Designing a minibinder for a CarD-like/TRCF RNAP-interacting domain-containing protein

Target, from unclassified Chloroflexota: MTNKITIDLGDIYLVPNEKYDETHYHVVIVKSKDNWFLLVPLNSMEKLDHRLQDPACVLNPGEIPGLLKRKTQVTYKKSMLIKCNELLALIKSKDAKLITSTNGTTLEKIQQSITKSRKVPVEILDFYINNKMFA

Starting binder: MSEDEKEEAREVGFDRLKEKFGKLAESEEMFAQIVLNMKKALRKYPEEEAEKRMEVIVKEMKQ

The predicted pose of the binder on its target:
């Protein structure tokens, strides 16, 4: 079996976002050649501030089985870029935790929906475009 | 105008420009580039000027 920690696209980590002083589930959706990851957070839509609402990617509970209890959005506004070695350090210190992984269909939905978001920062969208493998 | 109000205005402009220019995309990558350029233009310019700049950008993408 494997003895090393690997970080794959579609993995879902519970990870802190220092910019917003919050901890949420984040989906790993892009990896750059210089080992940066784009992580996008998930928020339940039930009590979300209207200024954070982003209908670009809405997930029903079955789209990540066992994780989502209710209708959930991807909050592209609060996406984070993190170096591989920094995420590994958070995992080793137990400040970040691998929870589960998406299937390919759900991952593709999250990736492709980023361009529908009114709220995704320019810098995040630029990173996505430069590092996403387009067919 | 507060930062929240400026962001809301850019979101309205985004919707209008996406309706006009997004449908001109011939591929997923072109669509993403259109959206990126729209966001960059709306950050720097009022909607009317951003629209003029987007007309040039999309024309050049089609070469």
């Amino acid at each position: 079996m494997t003895n090393k920690i690997t970080i794959d696209l579609g993995d879902i980590y519970l990870v802190p976002n220092e910019k917003y002083d919050e901890t949420h589930y984040h989906v790993v959706i892009v990896k750059s050649k210089d080992n940066w990851f784009l992580l996008v957070p998930l928020n339940s839509m039930e009590k979300l501030d209207h200024r954070l609402q982003d209908p670009a990617c809405v997930l029903n509970p079955g789209e990540i089985p066992g994780l989502l209890k209710r209708k959930t959005q991807v909050t592209y506004k609060k996406s984070m870029l993190i170096k591989c070695n920094e995420l590994l350090a958070l995992i080793k210190s137990k400040d970040a935790k691998l929870i589960t992984s998406t299937n390919g269909t759900t991952l593709e939905k999250i990736q492709q929906s980023i361009t529908k978001s009114r709220k995704v920062p320019v810098e995040i969208l630029d990173f996505y475009i430069n590092n996403k493998m387009f067919a | 105008m507060s930062e929240d109000e400026k962001e809301e205005a850019r979101e309205v402009g985004f919707d209008r420009l996406k309706e006009k220019f997004g449908k001109l995309a011939e591929s997923e990558e072109m669509f993403a580039q259109i959206v990126l350029n729209m966001k960059k233009a709306l950050r720097k310019y009022p909607e009317e000027e951003a629209e003029k700049r987007m007309e040039v950008i999309v024309k050049e993408m089609k070469q």

Every structure and binding outcome here is a computed prediction, and nothing has been measured.

1. The E11D/F14D/E29V variant's predicted grip on the target is far looser than the starting design's. On the binder's first helix, D11 keeps the salt bridge to target K119, but D14 only grazes target R118, where F14 rested against both S117 and R118. On the second helix, V29 adds target M133 to its F134 contact, while binder K39 loses a backbone hydrogen bond to target V120. Losing the aromatic ring is one plausible cause. The start remains the baseline.

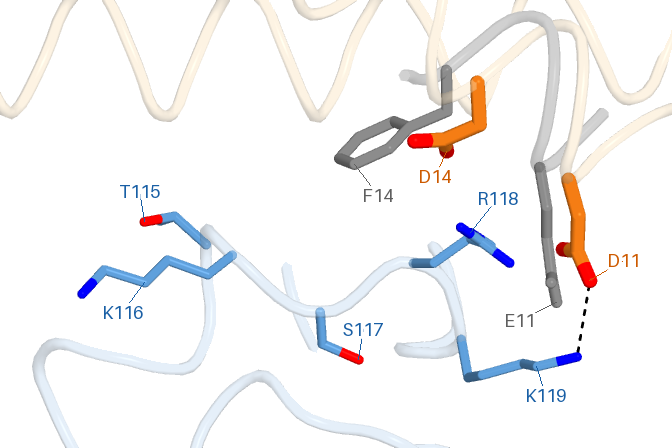
E11D and F14D beside target T115 to K119, with old side chains gray, new ones orange and target residues blue. In every panel, a dashed line is a polar contact in that particular model; the text goes by what most predictions agree on, which may be fewer bonds.

2. Checked in silico, E28W/A32Y/R43V looks like a major downgrade. No reliable complex emerges, so only the old contacts offer clues. Binder A32 sits against target I129 and F134, where tyrosine may be too large, especially with tryptophan a turn away. Valine also cannot keep R43's salt bridge to target E123.

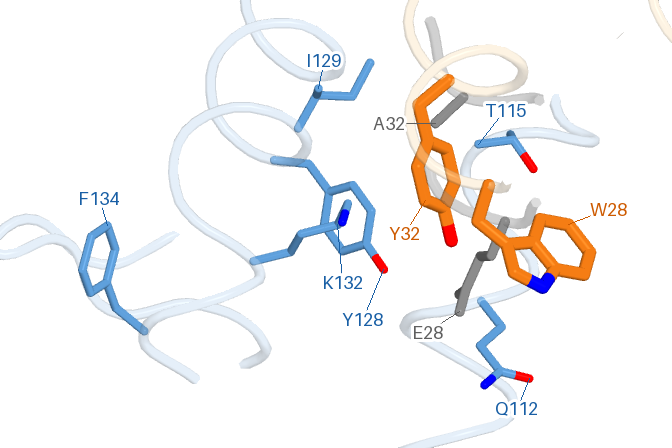
A32Y and E28W near target Q112, I129 and F134.

3. E29D/A32T/R43G is predicted to reduce affinity sharply, and its placement on the target is uncertain. Binder E29 and A32 both meet target F134, and a shorter acid and a branched polar residue may suit that hydrophobic surface poorly. Glycine removes R43's contacts with target V122 and E123 and tends to weaken helices.

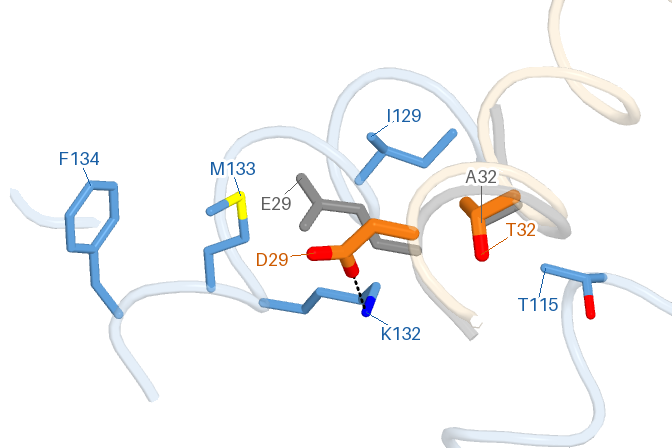
A32T and E29D around target I129, M133 and F134.

4. The affinity of D4Q/E8A/F14D is estimated to be far below the baseline's, with no dependable binding mode. Glutamine removes the charge that pairs binder D4 with target R51, whereas E8 has no consistent partner to lose. F14D recurs from step 1, which adds to the suspicion that the target's S117–R118 loop prefers a ring here.

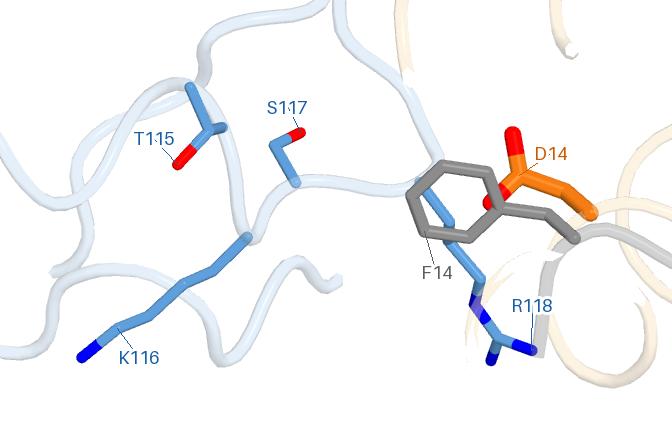
F14D facing target T115 to R118.

5. E29I/K39M is expected to hold the target far more loosely, and the model cannot settle on a complex. Binder K39 donates hydrogen bonds to the backbone of target S117, R118 and V120. Methionine has similar reach but no donor group, a plausible explanation, although replacing E29 next to target F134 could also contribute.

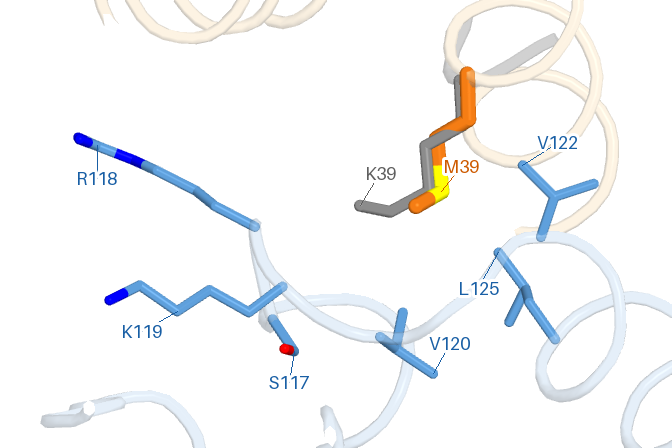
K39M by target S117 to V120, V122 and L125.

6. In silico, V35A/K39H looks like an upgrade. Binder A35 keeps target T115 but gives up L125. H39 hydrogen-bonds only to the backbone of target S117 and lies against R118 and V120. The first helix also engages more: E11 gains a salt bridge to target R118, F14 reaches target K116, and K18 bonds to the K116 backbone. Shorter side chains may let the target loop settle closer, though neither change is tested alone. Both carry forward as the new baseline.

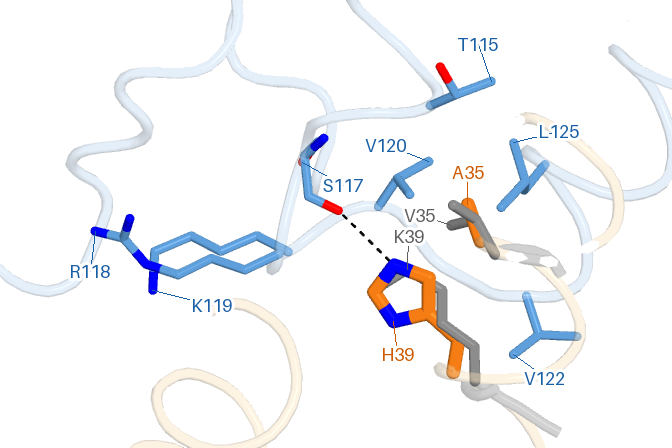
K39H and V35A near target T115, S117, R118, V120 and L125.

7. For the modelled complex, L36V/R43E is an affinity-reducing change. Binder L36 spans target L125, D126 and I129, and the shorter valine misses D126. E43 only brushes target V122, which arginine lay against. Binder E28 and A32 both lose target F134, and new contacts with target M133 and V122 apparently do not compensate.

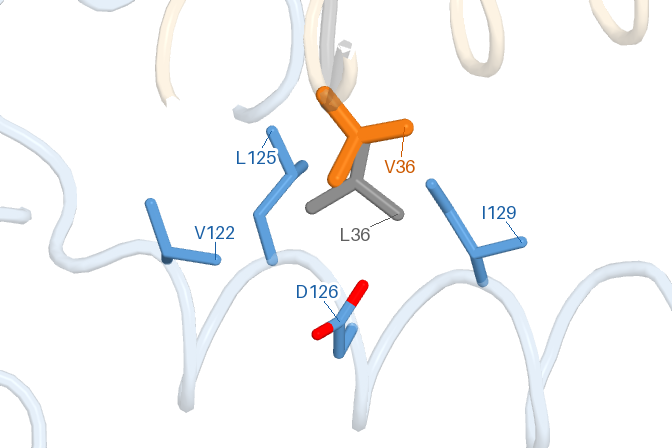
L36V among target V122, L125, D126 and I129.

8. Estimated affinity for E28I/K40I/R43F falls far below the baseline, and no trustworthy pose appears. In this baseline, binder E28 hydrogen-bonds to target Q112, which isoleucine cannot do. K40 and R43 both touch target V122. Hydrophobic replacements sound reasonable beside a valine, but these may fit less easily than the flexible originals.

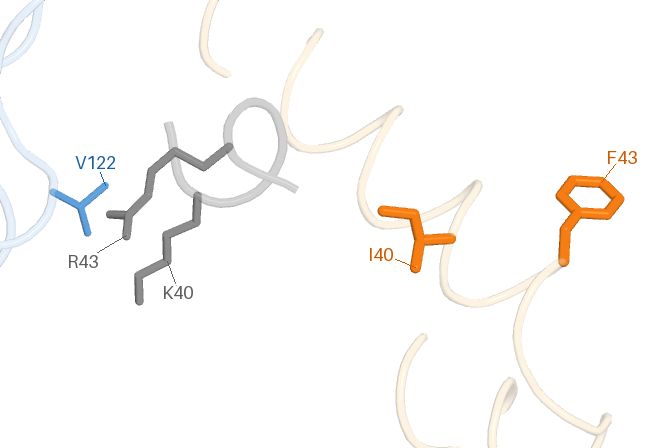
K40I and R43F near target V122, with the variant overlaid on the earlier design's pose.

9. The computed grip of E28I/F31L is much looser, with no clear docking position. Binder E28's bond to target Q112 is again impossible. F31 lies along target T115 and K116, and leucine keeps the hydrophobic character but may cover them less well than a flat ring.

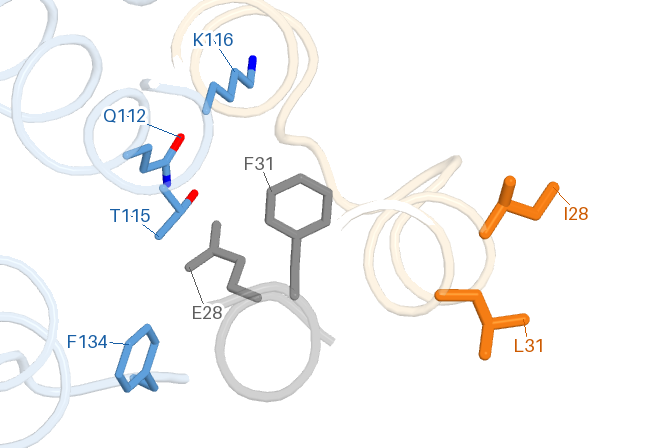
E28I and F31L by target Q112, T115, K116 and F134, superimposed on the earlier pose.

10. Checked computationally, E11K/E28F looks like a large downgrade, and the complex is unresolved. Binder E11 forms salt bridges with target R118 and K119, so lysine would probably turn attraction into repulsion. Phenylalanine at 28 might suit target F134, but it cannot hydrogen-bond to Q112.

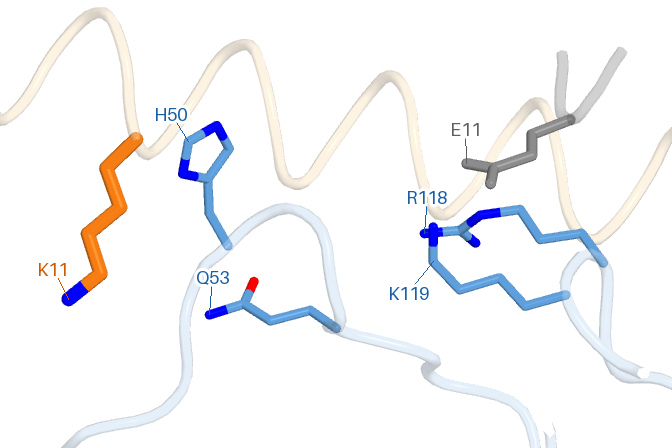
E11K near target R118 and K119, laid over the earlier pose.

11. D15Q/H39I/R43M is predicted to cut affinity heavily and yields no credible complex. Glutamine neutralizes binder D15, a salt-bridge partner of target R118, and isoleucine cannot supply H39's bond to the target S117 backbone. Either loss could loosen the hold on that loop. The effect of M43 near target V122 is unknown.

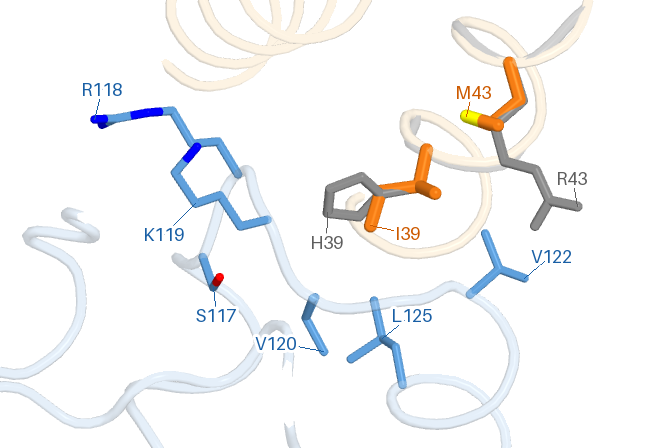
H39I and R43M beside target S117 to V120 and V122, overlaid on the earlier pose.

12. The E7P/E29V/A32V variant's estimated affinity is much lower than the baseline's, and its orientation is uncertain. Proline removes binder E7's salt bridge to target K77 and may distort the first helix. The valines put branched side chains, which helices favor less, next to target I129 and F134.

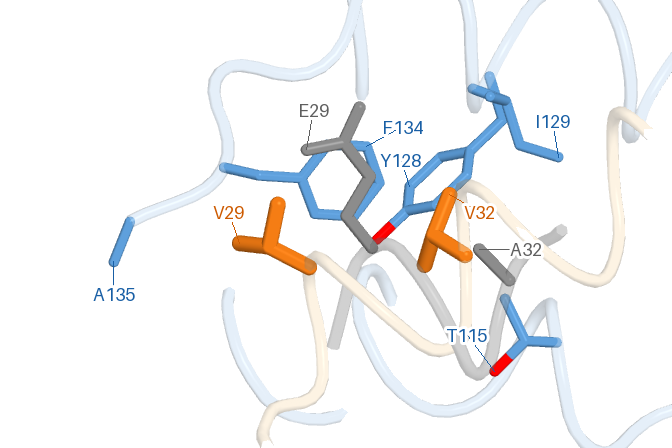
A32V and E29V near target I129 and F134, shown on the earlier pose.

13. E28N/E29K has a far weaker predicted hold, without a reliable pose. Both binder glutamates lie against target F134, and E28 also bonds to Q112. Asparagine can form hydrogen bonds but may not reach, and the pair of changes makes this end of the helix considerably more positive.

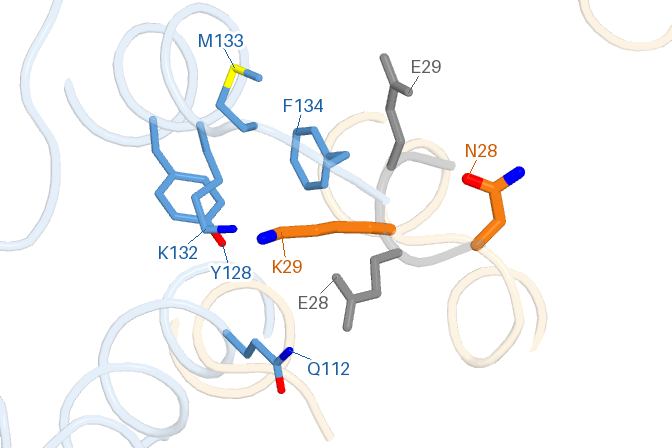
E28N and E29K around target Q112, K132 and F134, placed on the earlier pose.

14. In silico, D4Q/E28S looks like a steep downgrade, with no convincing complex. Binder D4 only skims target R51 in this baseline, so suspicion falls more on serine, which is probably too short to span target Q112 and F134 as E28 does.

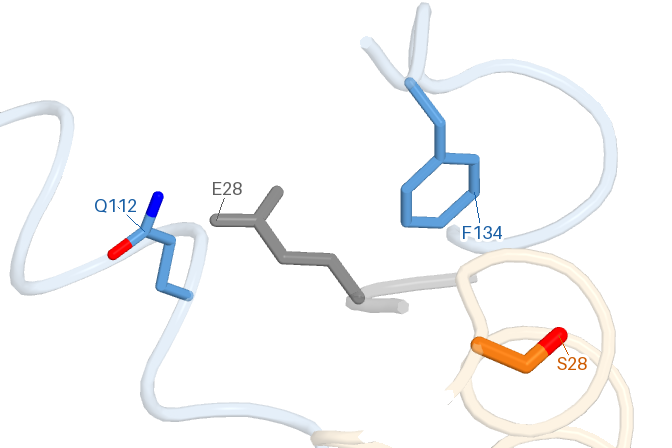
E28S with target Q112 and F134, superimposed on the earlier pose.

15. F14M/Q33E/L36F is computed to be strongly affinity-reducing, and the binder finds no definite position. Methionine replaces the ring lying along target K116 to R118. E33 adds charge at the fringe of target I129, and F36 may crowd the space leucine fills against target L125, D126 and I129.

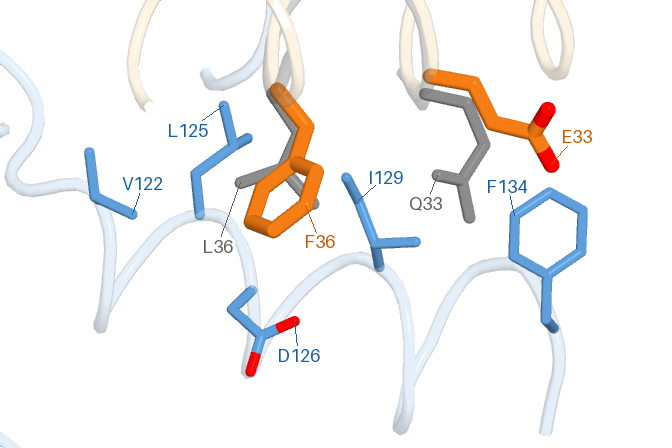
L36F and Q33E near target L125, D126 and I129.

16. Affinity for E11D/F31H/H39M is estimated far below the baseline, with no pose to rely on. All three positions face the target's T115–K119 stretch. D11 shortens the acid, H31 makes the ring smaller and more polar, and M39 lacks a donor for the target S117 backbone, as in step 5.

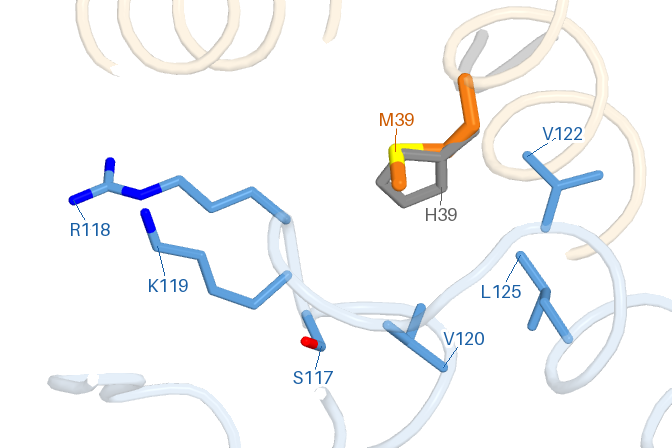
H39M against target S117 to V120.

17. The modelled grip of F14M/E28Q/A32S is far looser. Binder M14 keeps target R118 but loses K116 and S117. Q28 leaves target Q112 and F134 and just grazes T115, while S32 trades target F134 for a hydrogen bond to K132. Binder E29 also loses F134, and E11 its salt bridge to target R118. The new bond seems a poor exchange for so much lost contact.

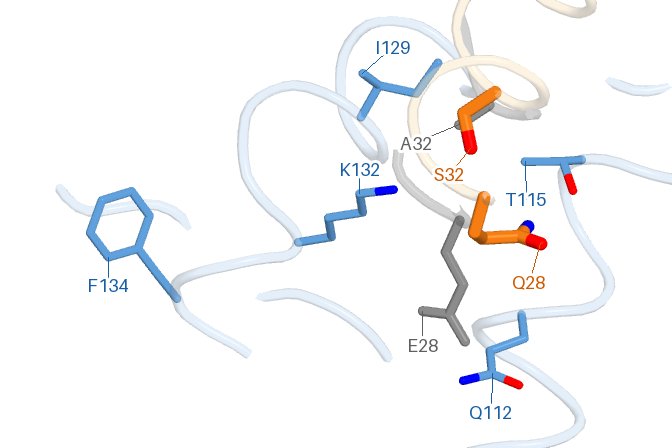
A32S and E28Q among target Q112, T115, I129, K132 and F134.

18. Checked in silico, E11Y/D15L looks like a severe downgrade. Binder Y11 still touches target R118 and K119, and L15 touches R118, but the salt bridges are gone. Binder F14 and K18 also lose target K116. This basic loop appears to need opposite charge as well as surface contact.

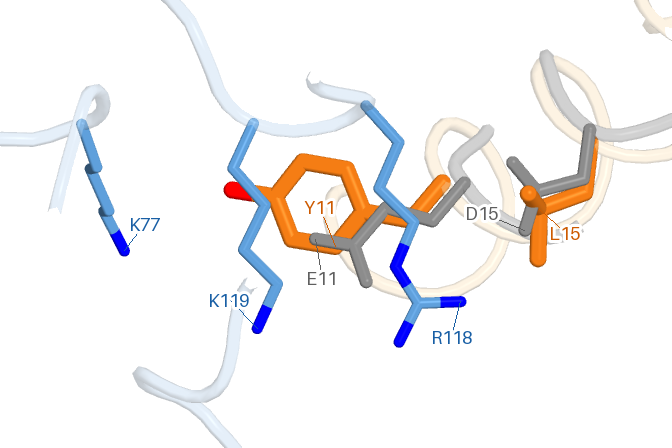
E11Y and D15L near target K77, R118 and K119.

19. V12D/E29Y/R43L is predicted to enhance affinity. Binder Y29 covers target I129, M133 and F134, where glutamate met only F134, and A32 gains M133. Position 12 has no lasting target contact before or after, and L43 only brushes target V122. In return, binder E11 loses its salt bridge to target R118, F14 loses K116, and E28 loses F134. The broad ring on a hydrophobic patch is the likeliest benefit, though it is not isolated. All three changes carry forward.

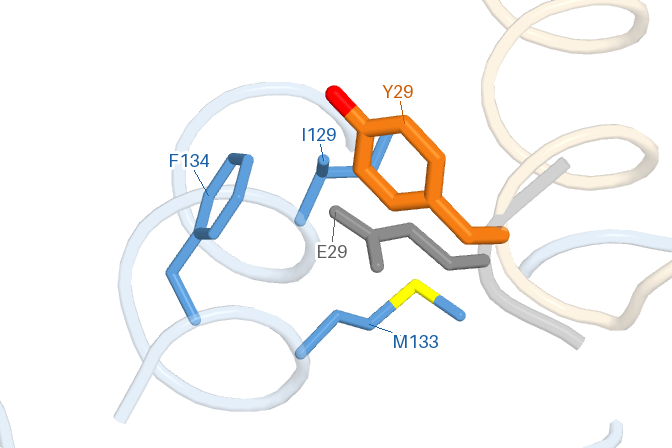
E29Y against target I129, M133 and F134.

The best design overall is V12D/E29Y/V35A/K39H/R43L, which is predicted to bind far better than the start and has a confidently modelled interface.

Final binder: MSEDEKEEAREDGFDRLKEKFGKLAESEYMFAQIALNMHKALLKYPEEEAEKRMEVIVKEMKQ

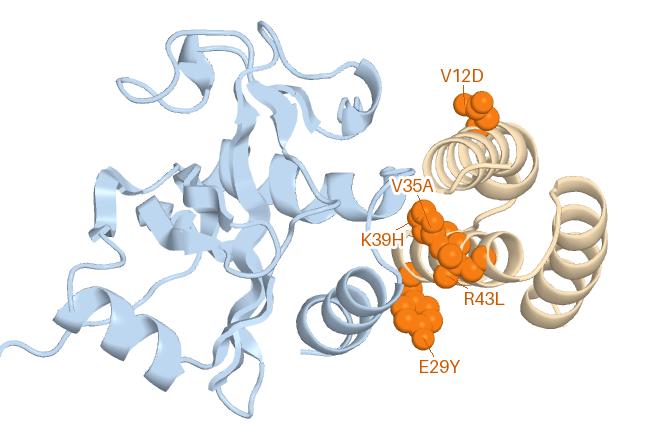
The final complex, with the target pale blue, the binder pale orange and side chains that differ from the start as orange spheres.

Every step combines changes, so the preferences at individual positions are inferences. Along the target's basic K116–K119 stretch, the predictions favor acids at binder 11 and 15, phenylalanine at 14 and 31, and hydrogen-bond donors for the target backbone, namely K18 and histidine at 39, which arrives together with alanine at 35. At the edge, binder D4 and E7 pair with target R51 and K77.

On the target's hydrophobic surface of L125, I129, M133 and F134, the predictions favor tyrosine at binder 29, a small alanine at 32 and leucine at 36. Binder K40 meets target V122, while R43 appears replaceable in the right combination. E28 is worth keeping, since every variant replacing it fares much worse, although its role in the final interface is unclear.

The predictions argue against removing or reversing the charges at 11 and 15, replacing the rings at 14 and 31, enlarging 32, resizing 36, or putting a side chain that cannot donate a hydrogen bond at 39.